Mutating a nanobody against a Bacillota N-acetyltransferase

The surface this nanobody covers is mostly a stretch of beta strands on the target, an N-acetyltransferase from Bacillota, along with neighbouring loops and the edge of a helix. It mixes exposed aromatic and aliphatic side chains with polar groups. Both the structures and the binding changes described here come from computational predictions, with nothing measured.

Target sequence: MNEIQHIDKQFIIGEIEHPKAFLSYFESGDKEISIDHTVVSPELRGQGIAKQLVDEAVKYAKAHDLKIVPICSYVRKVIEATPEYHDVLVK

Starting nanobody sequence: EVQLVESGGGLVQPGGSLRLSCAASGSGEIPLSAAWYRQAPGKGRELVAGINDEGGTVYADSVKGRFTISRDNAKNTLYLQMNSLRPEDTAVYYCAFLLLRRGTLAARYYWGQGTLVTVSS

Numbering runs sequentially along each chain, without an antibody numbering scheme. At the start, the binder's CDR1 meets target Asp36 and His37, its CDR2 reaches across to target Ile71 and Ser73, and its CDR3 lies over target Phe22 and nearby residues. The framework, CDR2 and CDR3 all touch target Phe26. Every mutation is in the binder, and each variant is built on and compared with the baseline, meaning the best design so far.

If we introduce Ser33Phe in CDR1, what we see is much looser predicted binding. The original serine sits against target Asp36 and hydrogen bonds to it. Phenylalanine cannot make that bond and needs far more room, which may explain the loss, although the variant's placement is too uncertain to read contacts from.

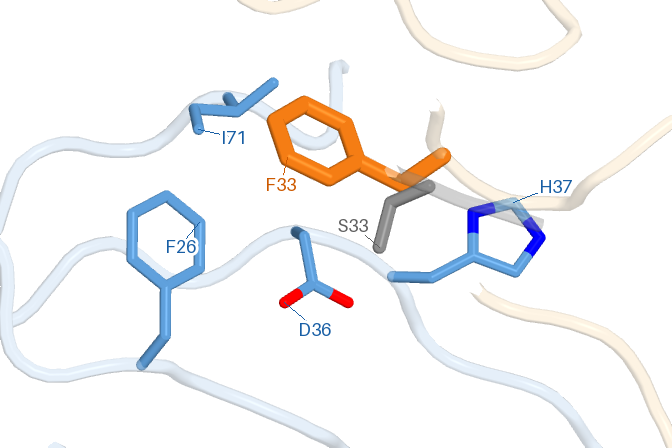
Ser33Phe near target Phe26, Asp36, His37 and Ile71, with the old side chain gray, the new one orange and target residues blue, as in all the close-ups. Only one of the repeated predictions is pictured each time, with dashes for its possible hydrogen bonds; only those that persist from model to model count as bonds in the text.

Glu54Gly+Tyr109Arg probably impairs binding. In CDR2, Glu54 hydrogen bonds to both the side chain and backbone of target Ser73, whereas glycine makes no lasting contact. In CDR3, Tyr109 lies against target Phe26 and bonds to Asp36, and arginine trades these for a bond to the target's Tyr25 backbone. Binder Asn52 also loses its bond to the target's Asp36 backbone. Either mutation could be responsible.

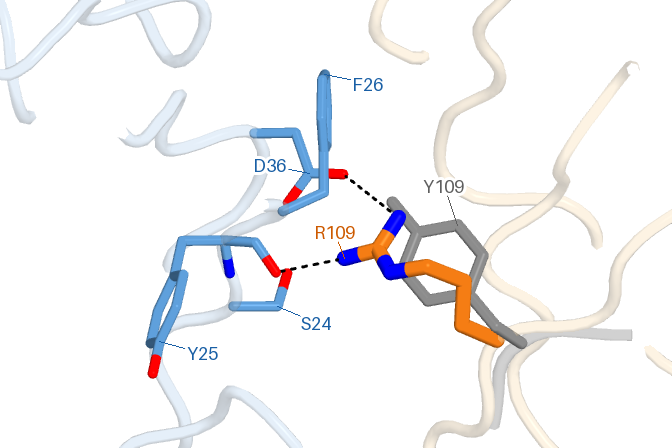
Tyr109Arg with target Ser24, Tyr25, Phe26 and Asp36.

Scoring Glu54Asp against the target places it below the baseline in predicted binding. Aspartate keeps the charge and the bond to the target's Ser73 side chain, but misses the backbone bond, and binder Asn52 again lets go of the target's Asp36 backbone. Being one carbon shorter apparently matters, even with the same functional group.

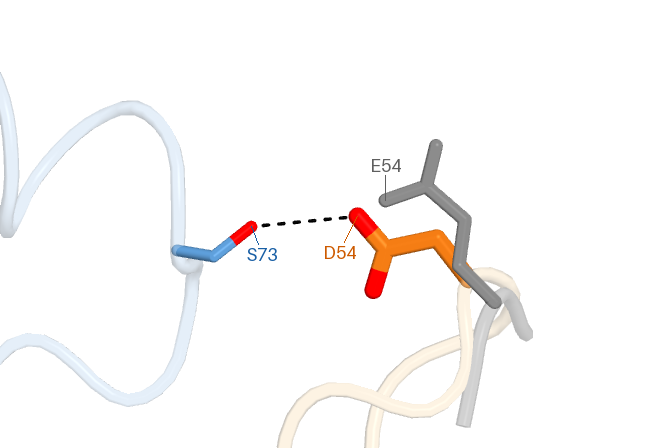
Glu54Asp beside target Ser73, with the old binder laid onto the new pose.

With Glu54Val, the prediction is looser binding. Valine is short, branched and nonpolar, so it has nothing to accept the hydrogen bonds that target Ser73 offers glutamate. That is an inference from chemistry, since the modelled complex is unreliable here.

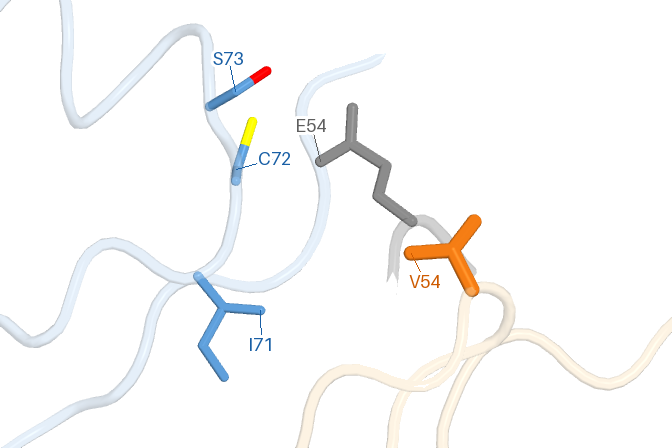
Glu54Val with target Ile71, Cys72 and Ser73.

Glu54Gly alone is expected to impair binding. Both bonds to target Ser73 disappear, and glycine puts no stable contact in their place. Removing this side chain is therefore enough to hurt the prediction, which leaves the separate effect of the earlier Tyr109Arg unresolved.

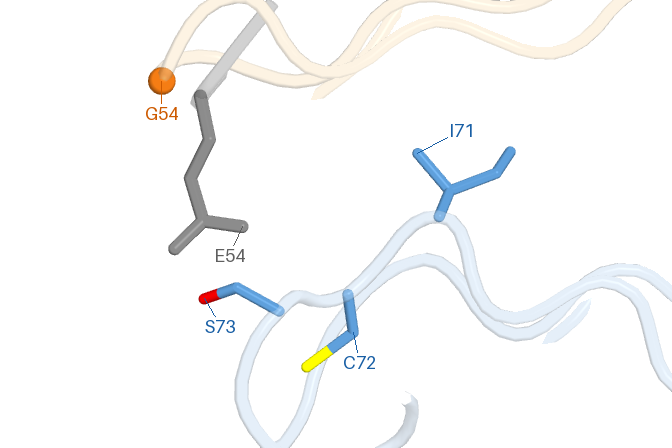
Glu54Gly with target Ile71, Cys72 and Ser73.

Ser33Asp+Val58Trp lands far below the baseline in modelled binding, and it has no dependable docked position. The first mutation puts a carboxylate where serine bonded to target Asp36, inviting repulsion. The second puts a very large ring where CDR2's valine fits against target Phe26, Val69 and Ile71. Charge and crowding are both plausible causes, and this pair cannot separate them.

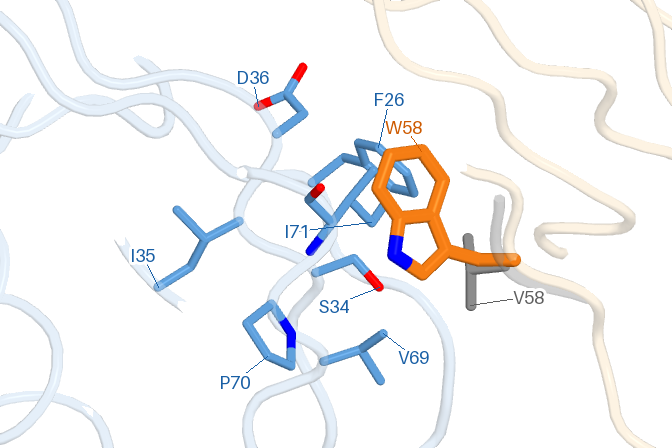
Val58Trp with target Phe26, Ser34, Ile35, Asp36, Val69, Pro70 and Ile71, the variant laid onto the earlier design's pose.

If we introduce Ser33Val, we get looser predicted binding, again with an uncertain placement. Valine is only modestly bigger than serine but lacks the hydroxyl that bonds to target Asp36. This suggests that avoiding a large ring is not enough, and that polarity counts here too.

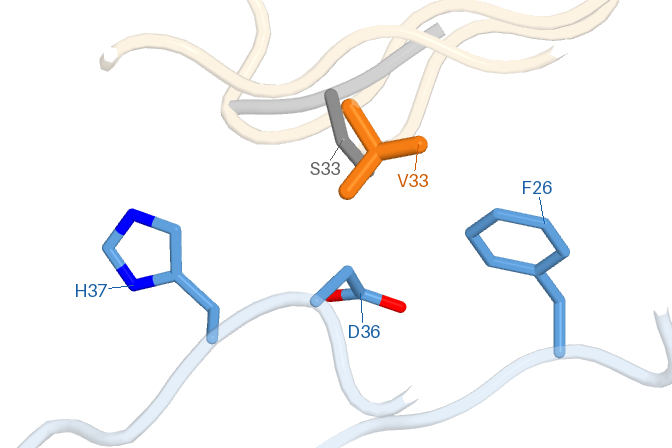
Ser33Val with target Phe26, Asp36 and His37.

Leu32Phe in CDR1 probably makes little difference to binding. Leucine rests against target His37 and bonds to it through its own backbone. Phenylalanine spreads over target Phe22, His37 and Val39 but lacks that bond. Binder Ser33 also comes to touch target Phe26, and binder Val58 meets target Ser34. The wider contact may just offset the missing bond, and the baseline keeps leucine.

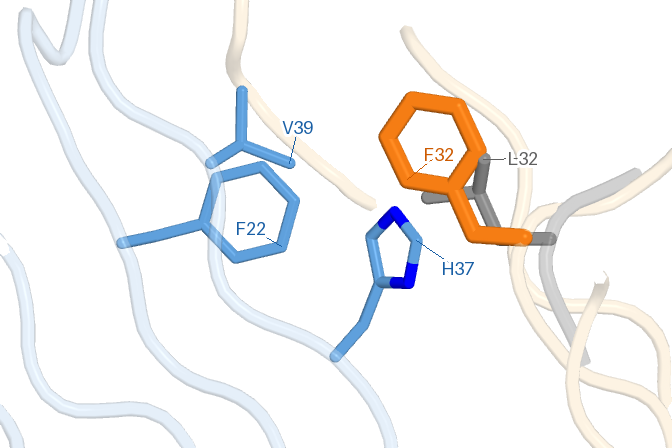
Leu32Phe with target Phe22, His37 and Val39.

Scoring Ala106Lys in CDR3 puts its predicted binding above the baseline. Alanine only grazes the target loop carrying Ile16, Glu17 and Pro19. Lysine lies along Glu17 and Pro19, forms a salt bridge with Glu17 and hydrogen bonds to the Ile16 backbone. Its long carbon chain and positive tip seem well matched to this acidic loop. This variant becomes the baseline.

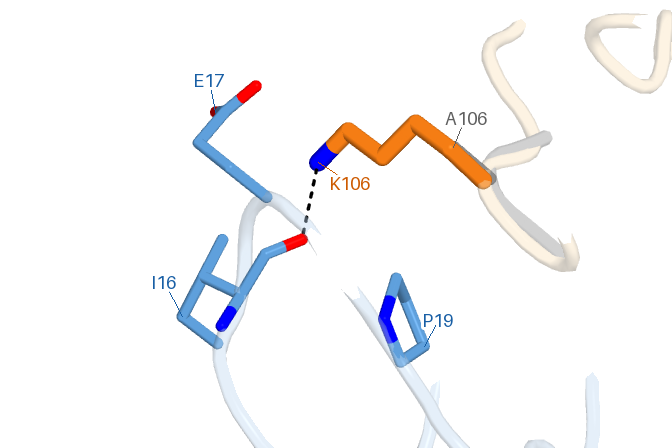
Ala106Lys with target Ile16, Glu17 and Pro19.

With Gly50Ala+Leu100Phe, we see looser computed binding. In CDR2, alanine makes proper contact with target Phe26, which glycine only skims. Binder Tyr37 and Tyr109 gain contact with that ring while binder Leu47 and Val58 lose it. In CDR3, phenylalanine fails to hold the contact that Leu100 has with target Phe22. That loss is a reasonable suspect, but neither mutation is tested alone.

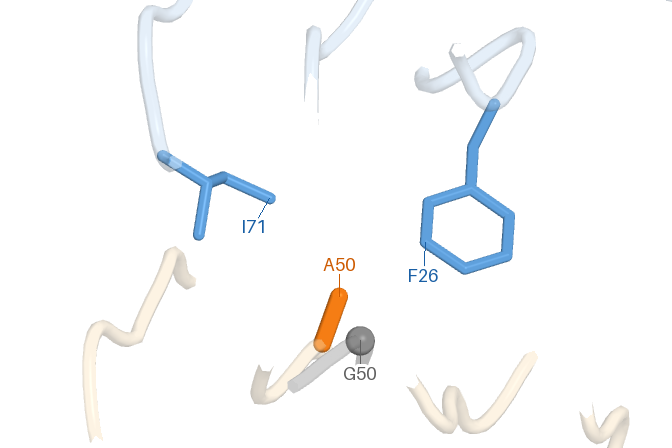
Gly50Ala with target Phe26 and Ile71.

Glu54Ala+Gly56Lys, both in CDR2, probably weakens binding. Lysine leans on target Ile71, which glycine hardly reaches, but alanine gives up the bonds to target Ser73. Binder Asn52 also loses both its hydrogen bond and its close contact with target Asp36. The result fits the other replacements of Glu54, so it says little about the lysine itself.

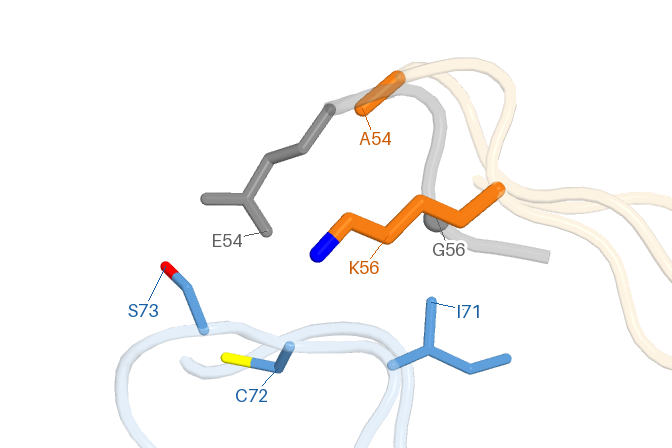
Glu54Ala+Gly56Lys with target Ile71, Cys72 and Ser73.

Asp53Ser+Leu100Met comes out above the baseline in predicted binding. In the baseline, CDR2's Asp53 touches target His37 and hydrogen bonds to it, and serine keeps the bond with a smaller, neutral group. Methionine preserves leucine's contact with target Phe22. Binder Leu32 also recovers its backbone bond to target His37, which was absent from the lysine-bearing baseline. The fit around the histidine may be easier, but the credit belongs to the pair, and both mutations carry forward.

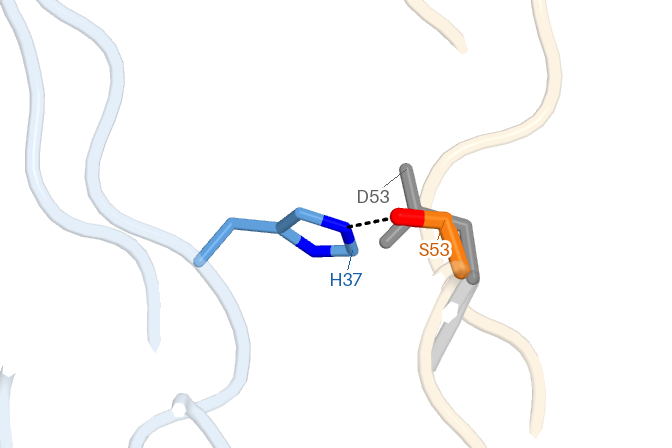
Asp53Ser beside target His37.

If we introduce Leu32Phe on this baseline, the prediction is looser binding. Leucine now touches target Phe22 as well as His37, so the ring adds only target Val39 while still costing the backbone bond to His37. That poorer trade may be why a mutation that was neutral earlier is unfavorable here.

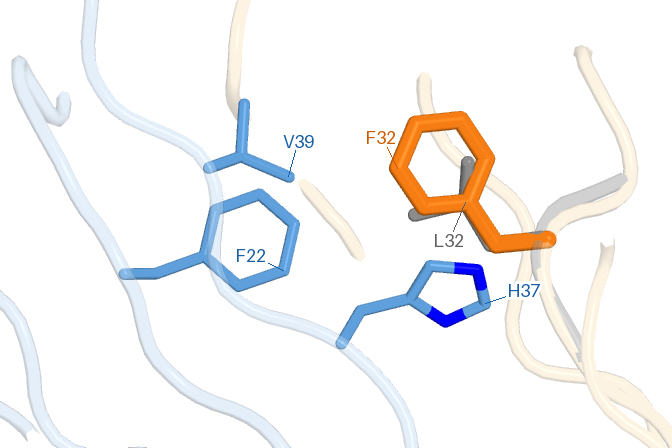
Leu32Phe on the updated baseline, with target Phe22, His37 and Val39.

Ser33His+Lys106Tyr is predicted to impair binding severely. Histidine retains serine's bond to target Asp36 and adds contact with target Phe26. Tyrosine covers target Ile16, Glu17 and Pro19 but loses lysine's salt bridge and hydrogen bond. Bonds also vanish from binder Leu32 to target His37, from binder Tyr37 to the target's Glu27 backbone, and from binder Asn52 to the target's Ile71 backbone. Such scattered losses suggest that the binder sits differently, though either ring could be the cause.

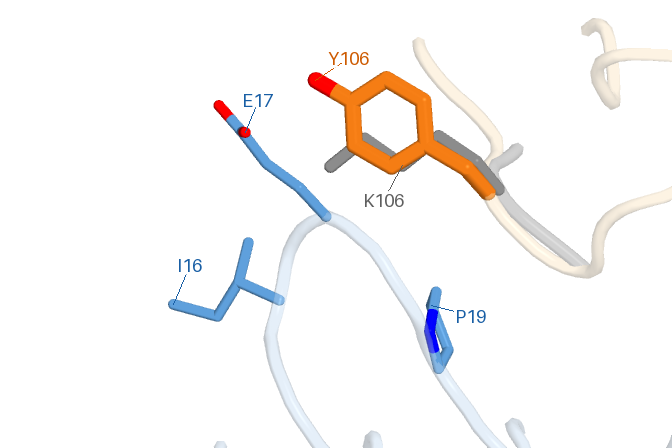
Lys106Tyr with target Ile16, Glu17 and Pro19.

Scoring Leu32Gln places it below the baseline in modelled binding. Glutamine touches target His37 and hydrogen bonds to it, but leucine's backbone bond and its contact with target Phe22 are gone, as is binder Ser53's bond to His37. At target Phe26, binder Ala35 gains contact and binder Val58 loses it. A polar side chain seems a poor substitute for leucine between these target rings.

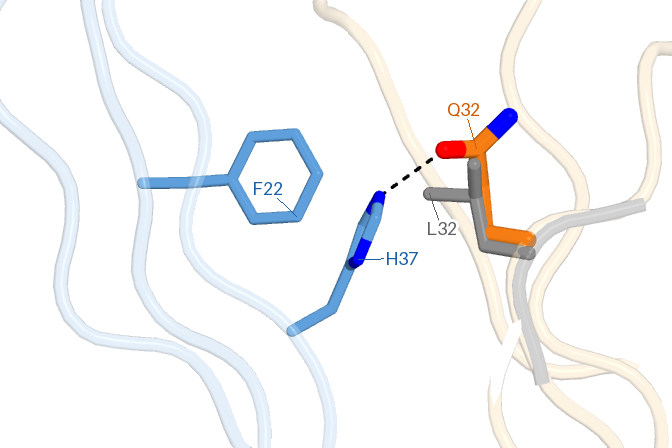
Leu32Gln with target Phe22 and His37.

With Leu98Val in CDR3, we see looser predicted binding. Leucine only brushes target Ser24 and Asp36, and valine only brushes target Phe26, so the direct contacts explain little. Elsewhere, binder Ser33 and Ala35 gain contact with target Phe26, binder Leu47 and Val58 lose it, and binder Tyr37 drops its bond to the target's Glu27 backbone. Leucine may help support the surrounding binding face.

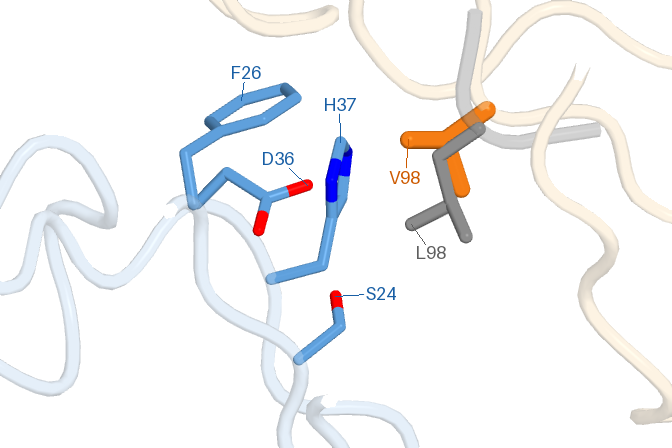
Leu98Val with target Ser24, Phe26, Asp36 and His37.

Gly56Asp probably impairs binding. Glycine is at the fringe of target Ile71, and aspartate makes only glancing contact with Ile71 and Ser73. Binder Asn52 loses its hold on target Asp36 and binder Val58 leaves target Phe26, despite new contacts from binder Tyr37 to target Phe26 and Ser28 and from binder Leu98 to target Ser24. Glycine's backbone freedom may help CDR2 keep its shape, which would also fit the earlier variant with lysine here.

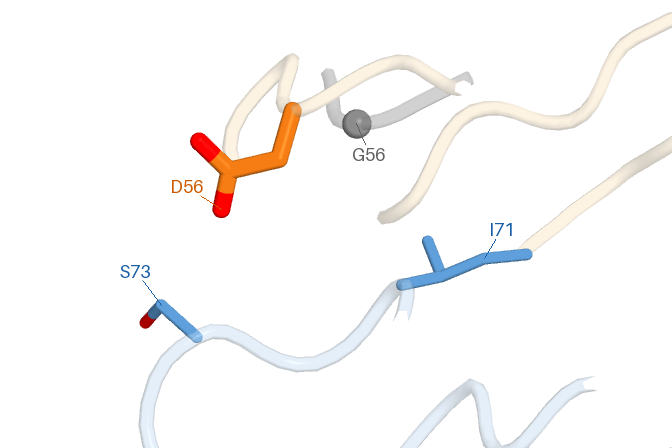
Gly56Asp with target Ile71 and Ser73.

Scoring Gly50Leu places it far above the baseline in predicted binding. Where glycine scarcely meets target Phe26, leucine rests against both Phe26 and Ile71. Binder Ser33 and Ala35 also gain contact with that ring, and Ser33 adds a hydrogen bond to target His37. Binder Leu47 and Val58 lose contact with the ring, and binder Leu32 loses its backbone bond to the histidine. The likely benefit is filling a hydrophobic gap, which the alanine tried earlier alongside Leu100Phe does not span. Leucine is kept.

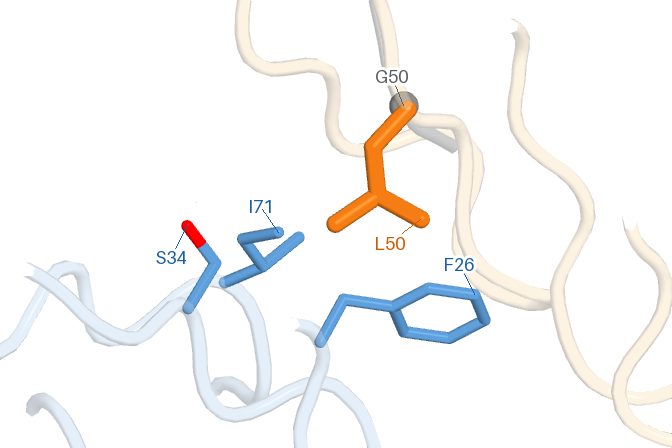
Gly50Leu with target Phe26, Ser34 and Ile71.

The best design overall is Gly50Leu+Asp53Ser+Leu100Met+Ala106Lys. Its interface is modelled with confidence, and its predicted binding is far better than that of the starting nanobody.

Final nanobody sequence: EVQLVESGGGLVQPGGSLRLSCAASGSGEIPLSAAWYRQAPGKGRELVALINSEGGTVYADSVKGRFTISRDNAKNTLYLQMNSLRPEDTAVYYCAFLLMRRGTLKARYYWGQGTLVTVSS

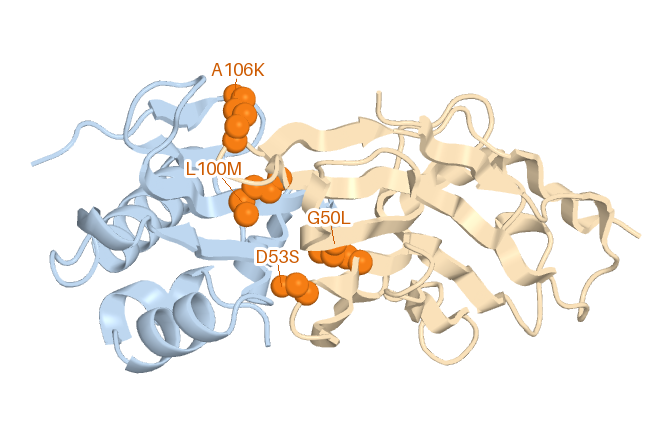
The whole final complex, with the target pale blue, the binder pale orange and the side chains that differ from the start as orange spheres.

For this target, the predictions favor a well-filled hydrophobic centre. Binder Leu50 spans target Phe26 and Ile71, with binder Ser33, Ala35, Tyr37, Leu98 and Tyr109 gathered around the ring and binder Val58 against target Val69 and Ile71. A second patch around target Phe22 takes the nonpolar side chains of binder Leu32, Met100, Leu105 and Ala107, although Leu105 and Ala107 are never varied.

The polar positions appear to need the right size and reach. The predictions favor a small hydroxyl at binder position 33 facing target Asp36, a full-length glutamate at binder position 54 for target Ser73, and a long positive side chain at binder position 106 for target Glu17. Serine at binder position 53 suits target His37, with the caveat that it is only tested together with Met100. Binder Asn52 ties CDR2 to the target backbone at Asp36 and Ile71, and several poorer variants lose one of those bonds.

The changes they disfavor are replacing binder Ser33, shortening or removing Glu54, trimming Leu98 to valine, swapping Leu32 for glutamine or phenylalanine, and putting aspartate at Gly56. Variants with large rings at binder positions 58, 100 and 106 also fare poorly, though each carries a second mutation. Added bulk is favored where it fills a gap with matching chemistry and leaves most of the surrounding hydrogen bonds intact.